User: The target is a bacterial four-helix bundle protein.

Target sequence: MGEINRDIYERCVRFSEVAVAVLRKLKPDYIDRVLIVQLVRSATSVGANMMEASESVSKRDFVNRLSIALKEAKESRYWIKLLAVTHSEVESLLVESDEIVKILATIKRRYLLATQV

Starting binder: SDLEEEERQLEEYLESIDERMEELAEFLAEVKEEKKEAKKEGGDDEEIDFLKKAEKRLVGALAYQSKEKEETEEELKEVRKELKKNS

All structures and outcomes here come from computation, not from experiment.

What happens with D2N and Q9M?

Reply: Binder Asp2 hydrogen-bonds to target Ser58 and lies against Arg60, while binder Gln9 hydrogen-bonds to target Asp61 and contacts Arg65. The variant is predicted to bind much more weakly, so the starting design remains the template. Asn2 keeps only the Arg60 contact, and Met9 rests against target Asn64, Arg65 and Ile68. Losing both hydrogen bonds on this polar surface may be the cost.

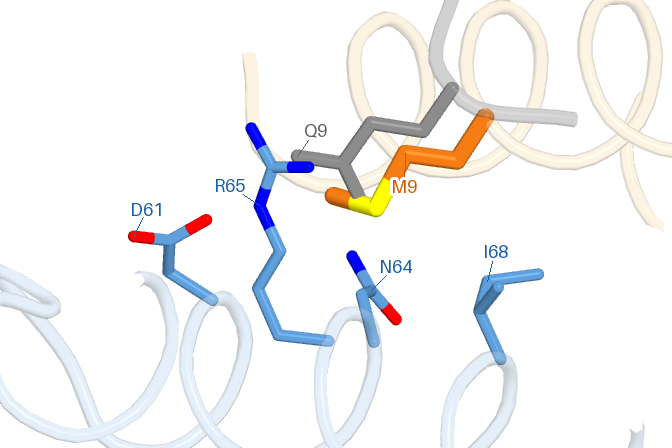
Q9M beside target Asp61, Asn64, Arg65 and Ile68, with the old side chain gray, the new one orange and target residues blue. In every panel, a dashed line is a polar contact in that particular model; some don't hold up in repeat predictions, and the text doesn't count them.

User: What about E23V with F27G?

Reply: Binder Glu23 forms a salt bridge with target Arg41 and a hydrogen bond with Gln38. Binder Phe27 covers target Tyr30, Ile31 and Val34. This pair is expected to give a far weaker binder. No reliable arrangement of the complex emerges, so it is only an inference that the lost charge pair or aromatic surface matters.

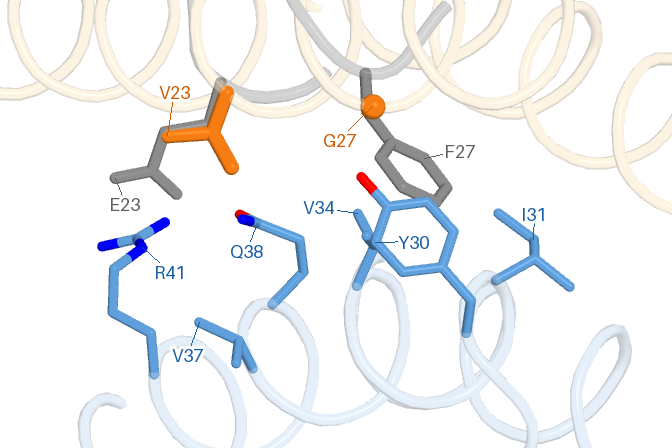
F27G and E23V near target Tyr30, Ile31, Val34, Gln38 and Arg41.

User: And F27G with G60S?

Reply: Phe27 covers that same patch, and the backbone of binder Gly60 hydrogen-bonds to target Tyr78. Predicted binding is about unchanged, and the template stays. Ser60 keeps the backbone bond. Gly27 only grazes target Val34, but binder Val31 and Glu34 now reach target Ile31 and Tyr30, perhaps compensating. This points toward E23V as the problem in the previous variant.

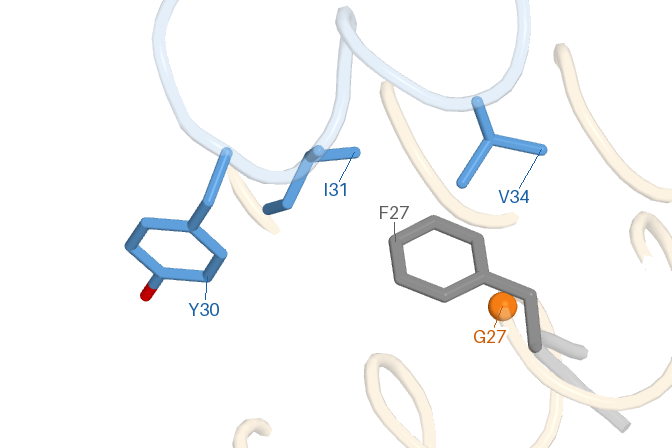
F27G with target Tyr30, Ile31 and Val34.

User: How do E5Q and L24A fare?

Reply: Binder Glu5 brushes target Asp61 and Arg65, and binder Leu24 leans on target Gln38. The variant is expected to bind about as well as the template and is not kept. Gln5 hydrogen-bonds to Asp61, while Ala24 hardly reaches Gln38, which trades its bond with binder Glu23 for bonds with binder Arg20 and Gln65. Gains and losses may cancel.

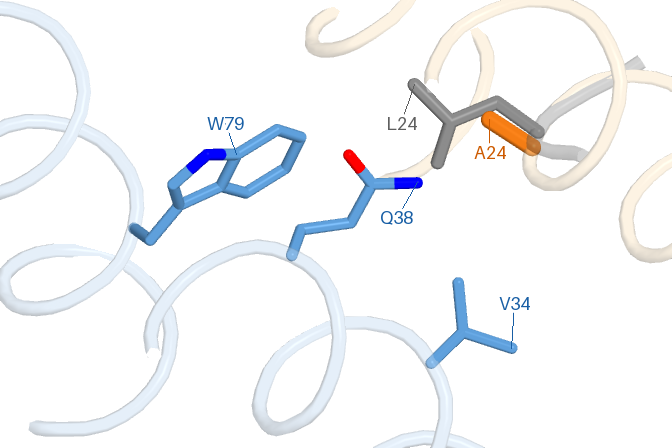
L24A among target Val34, Gln38 and Trp79.

User: What do F50M and E82I do?

Reply: Binder Phe50 sits against target Asp29 and Ile31, and binder Glu82 pairs with target Arg60. The replacements are predicted to destabilize the complex. Neither new side chain holds a lasting contact, and binder Thr72 loses its hydrogen bond to target Lys71. The missing ring, the missing charge or both could be responsible.

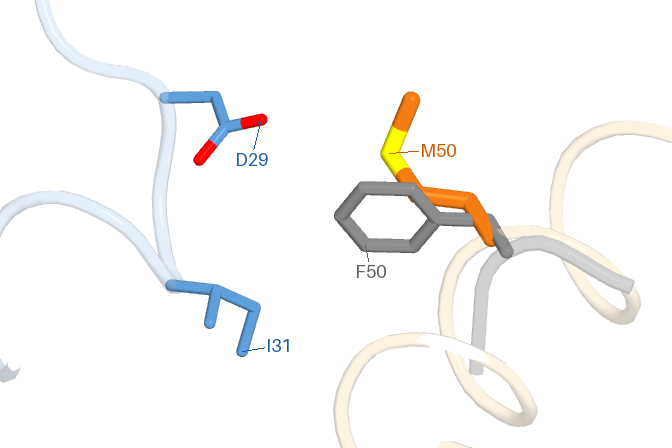
F50M next to target Asp29 and Ile31.

User: What about E6R alone?

Reply: Binder Glu6 makes a salt bridge with target Arg60 and touches Asn64. With arginine there, the design is predicted to bind far more weakly. Its position on the target is uncertain, but the charge reversal probably turns attraction to Arg60 into repulsion.

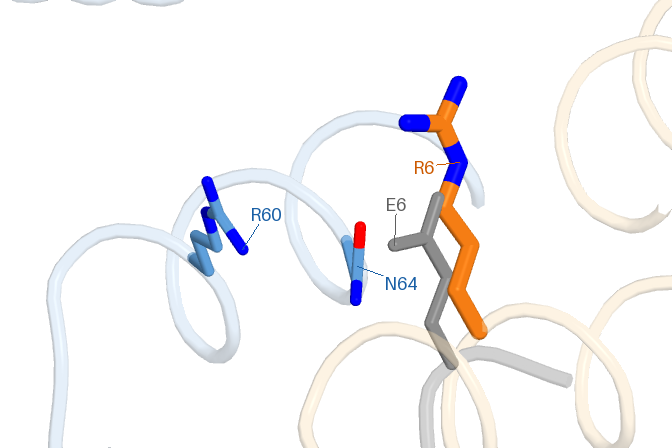
E6R with target Arg60 and Asn64.

User: And R20H plus Q65N?

Reply: Binder Arg20 forms salt bridges with target Glu72 and Glu75 and contacts Gln38. Binder Gln65 hydrogen-bonds to target Glu75 and lies against Trp79. A much weaker binder is expected, with no dependable structure to inspect. Histidine, shorter and mostly neutral, likely cannot hold both glutamates, and asparagine's shorter reach may add to the loss.

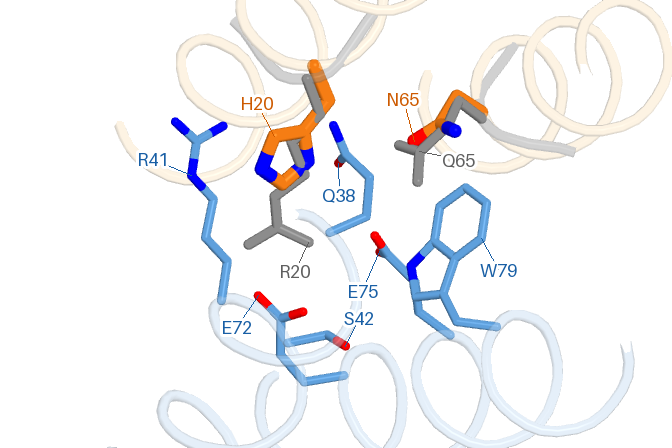
R20H and Q65N, overlaid on the template's pose, near target Gln38, Glu72, Glu75 and Trp79.

User: What comes of E23R with A61K?

Reply: Binder Glu23 engages target Arg41 and Gln38. Binder Ala61 touches target Trp79 and makes a backbone hydrogen bond to Tyr78. These replacements are predicted to destabilize the complex severely, and the new contacts cannot be assigned. Plausibly Arg23 repels Arg41, or lysine crowds the aromatic pair.

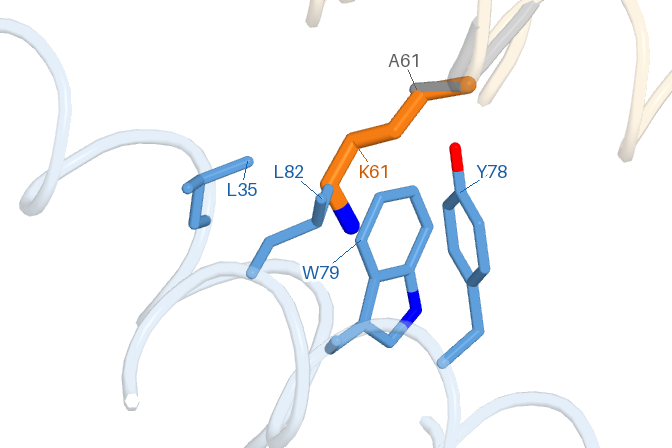
A61K, overlaid on the template's pose, near target Leu35, Tyr78, Trp79 and Leu82.

User: How about I17N and A61G?

Reply: Binder Ile17 just skims target Glu75, while binder Ala61 meets target Tyr78 and Trp79. This variant is predicted to bind more tightly and becomes the template. Asn17 has no persistent partner, and Gly61 keeps the backbone bond to Tyr78 but gives up Trp79. The contacts do not explain the gain, and neither replacement can be credited alone.

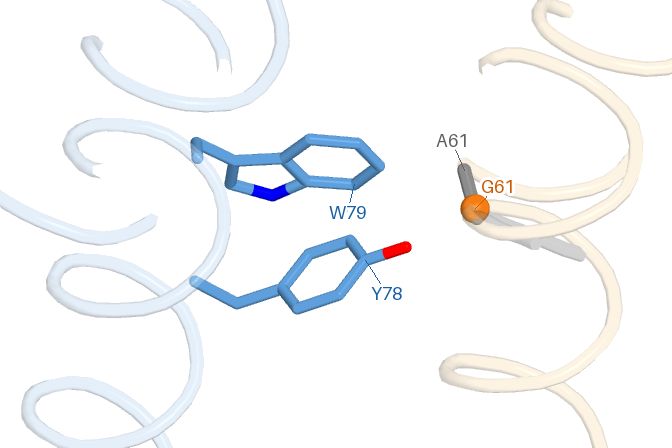
A61G beside target Tyr78 and Trp79.

User: What happens with L51Y and A54L?

Reply: Binder Leu51 has no regular contact with the target, and binder Ala54 rests on target Ile31. The result is expected to be a much weaker binder. Tyr51 finds no partner, and Leu54 still meets Ile31. Binder Arg57 gains target Leu82, but other contacts go, including binder Gly60's bond to target Tyr78. The added bulk may shift how the second helix sits.

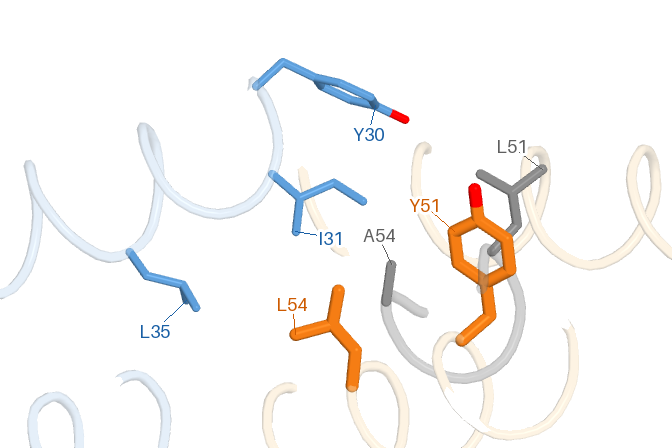
A54L and L51Y near target Tyr30, Ile31 and Leu35.

User: And Q9N?

Reply: Binder Gln9 bonds to target Asp61 and contacts Arg65. Shortening it makes little predicted difference to binding, so the template keeps glutamine. Asn9 touches target Asn64 instead, suggesting that the Asp61 bond from this position is dispensable by itself.

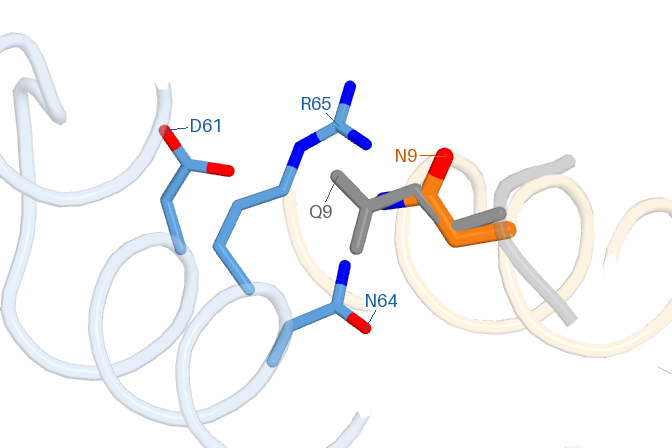
Q9N with target Asp61, Asn64 and Arg65.

User: What do R20M and E75D do?

Reply: Binder Arg20 bridges target Glu72 and Glu75 and touches Gln38, while the binder's own Glu75 pairs with target Lys71. The variant is predicted to bind much more weakly and cannot be placed reliably. Aspartate keeps its charge whereas methionine has none, so losing arginine is the likelier cause, although it is not isolated.

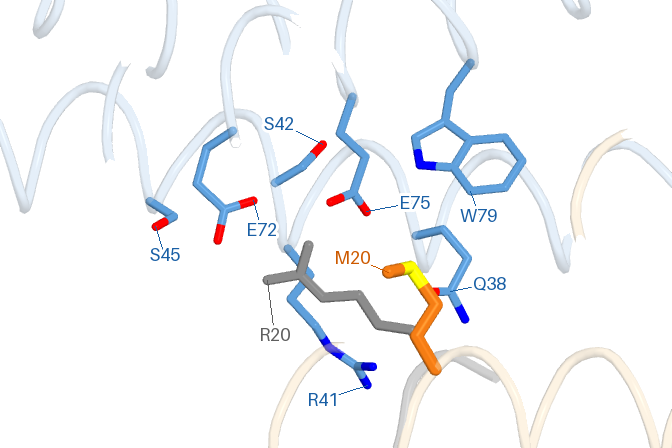
R20M among target Gln38, Arg41, Glu72, Glu75 and Trp79.

User: How do E6S and G61V fare?

Reply: Binder Glu6 engages target Arg60 and Asn64, and the backbone of binder Gly61 bonds to target Tyr78. Together the replacements are predicted to destabilize the complex greatly. Ser6 loses the salt bridge. Val61 presses against Tyr78 and Trp79, and the backbone bonds from binder positions 60 and 61 disappear. The branched side chain may hold the helix away, compounding the lost charge.

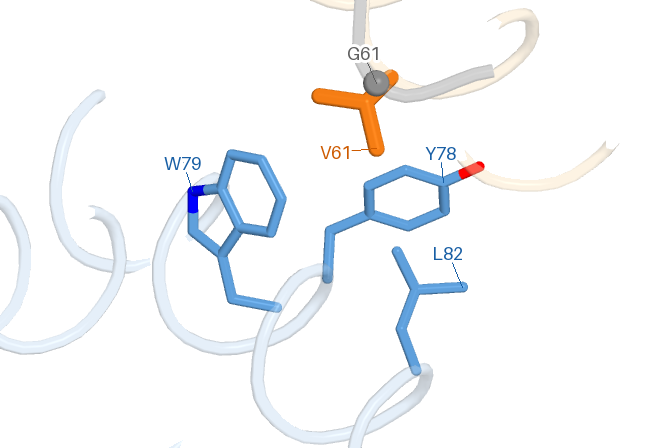
G61V beside target Tyr78, Trp79 and Leu82.

User: What about E23R with L51V?

Reply: Binder Glu23 bonds to target Gln38 and Arg41, while binder Leu51 has no stable partner. This is expected to be a far weaker binder, and its bound arrangement is unresolved. Repulsion between Arg23 and Arg41 would fit both variants carrying E23R.

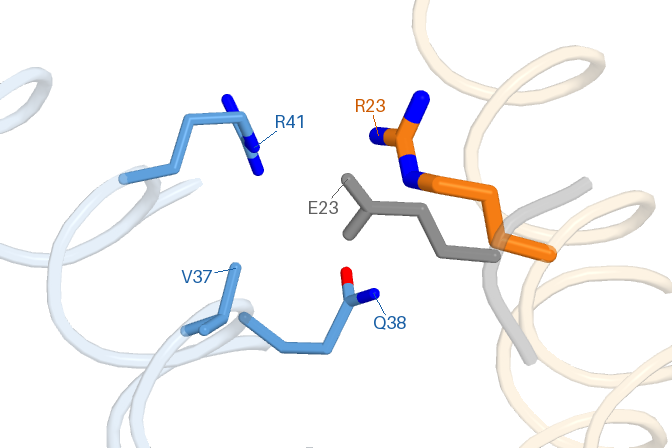
E23R near target Val37, Gln38 and Arg41.

User: And E30R alone?

Reply: In the template, binder Glu30 only grazes target Tyr30. The replacement is predicted to stabilize the complex and is carried forward. Arg30 makes no lasting contact. Elsewhere, binder Gln65 gains a hydrogen bond to target Gln38, and binder Arg20 lies less snugly against target Glu75. Local contacts offer no explanation, though making this acidic binder less negative might help.

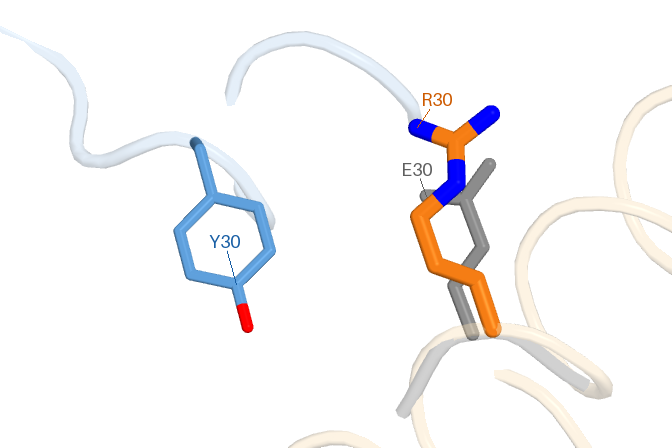
E30R next to target Tyr30.

User: What comes of E5R and A54G?

Reply: Binder Glu5 sits close to the like-charged target Asp61, and binder Ala54 contacts target Ile31. The variant is predicted to bind more tightly, and both replacements join the template. Arg5 forms a salt bridge with Asp61, while Gly54 scarcely reaches Ile31. Turning repulsion into attraction is a likely reason, although glycine may contribute too.

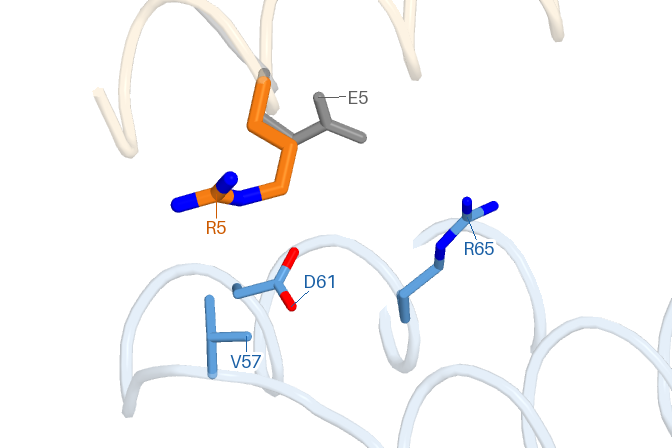
E5R with target Val57, Asp61 and Arg65.

User: How about L3Y and F50Y?

Reply: Binder Leu3 lies against target Arg60, and binder Phe50 against target Asp29, Tyr30 and Ile31. Expected binding is much the same, so the template stands. Both tyrosines keep those contacts, and Tyr50 adds hydrogen bonds to Asp29 and the backbone of Tyr30 and Ile31. These may only repay the cost of taking its hydroxyl out of water.

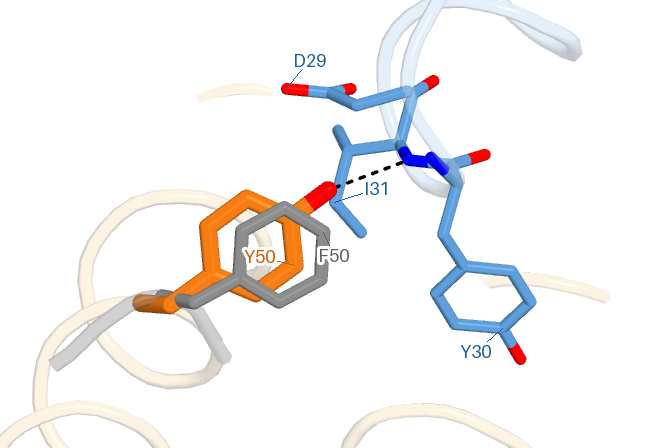
F50Y beside target Asp29, Tyr30 and Ile31.

User: What happens with R5H and E12D?

Reply: Binder Arg5 pairs with target Asp61, and binder Glu12 brushes target Arg65. The complex is predicted to be about equally stable, and neither replacement is kept. His5 hydrogen-bonds to Asp61, while Asp12 has no consistent contact. A hydrogen bond seems able to stand in for the salt bridge here.

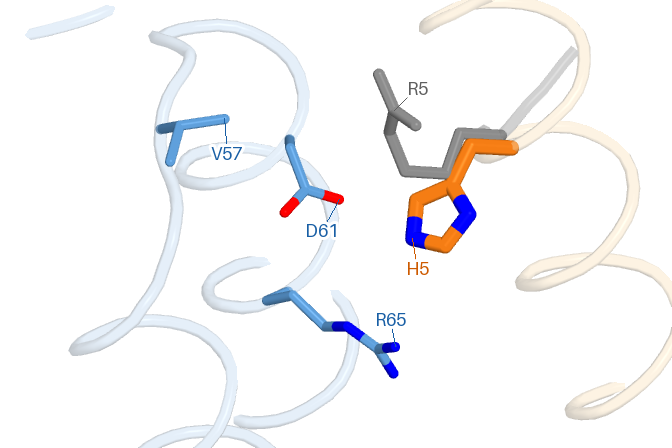
R5H near target Val57, Asp61 and Arg65.

User: Which design is best overall?

Reply: The template carrying E5R, I17N, E30R, A54G and A61G, which is predicted to bind much more tightly than the starting design.

Final binder: SDLEREERQLEEYLESNDERMEELAEFLARVKEEKKEAKKEGGDDEEIDFLKKGEKRLVGGLAYQSKEKEETEEELKEVRKELKKNS

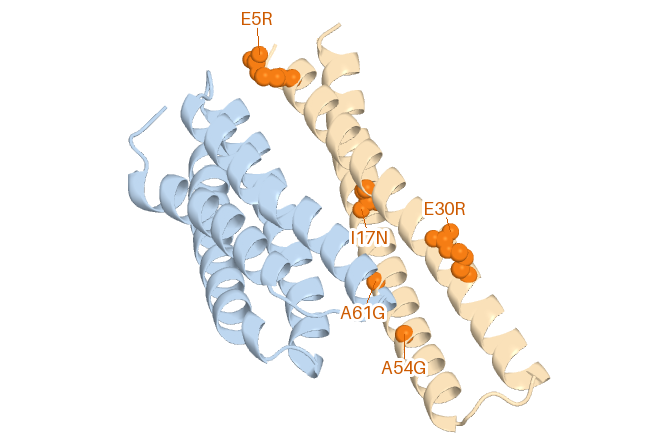
The whole final complex, with the target pale blue, the binder pale orange and side chains that differ from the start as orange spheres.

User: What does this target want from a binder?

Reply: The predictions favor matched charges along the binder's first helix: Glu6 for target Arg60, Arg20 for target Glu72 and Glu75, and Glu23 for target Arg41. Only Glu6 is tested alone, but every variant replacing one of these is expected to bind far more weakly. At binder position 5, arginine or histidine suits target Asp61.

On the second helix, they favor small residues at binder positions 54, 60 and 61, with the backbone of the latter two close enough to bond to target Tyr78. An aromatic ring at binder position 50 suits the patch around target Asp29 and Ile31. Binder Tyr64, never varied, also lies against target Glu75 and Tyr78, whereas binder Gln9 and Phe27 appear replaceable.

The predictions argue against reversing or removing the three key charges, stripping the polar contacts at binder positions 2 and 9 together, and adding bulk at 54 or 61, though the evidence on bulk comes only from paired replacements.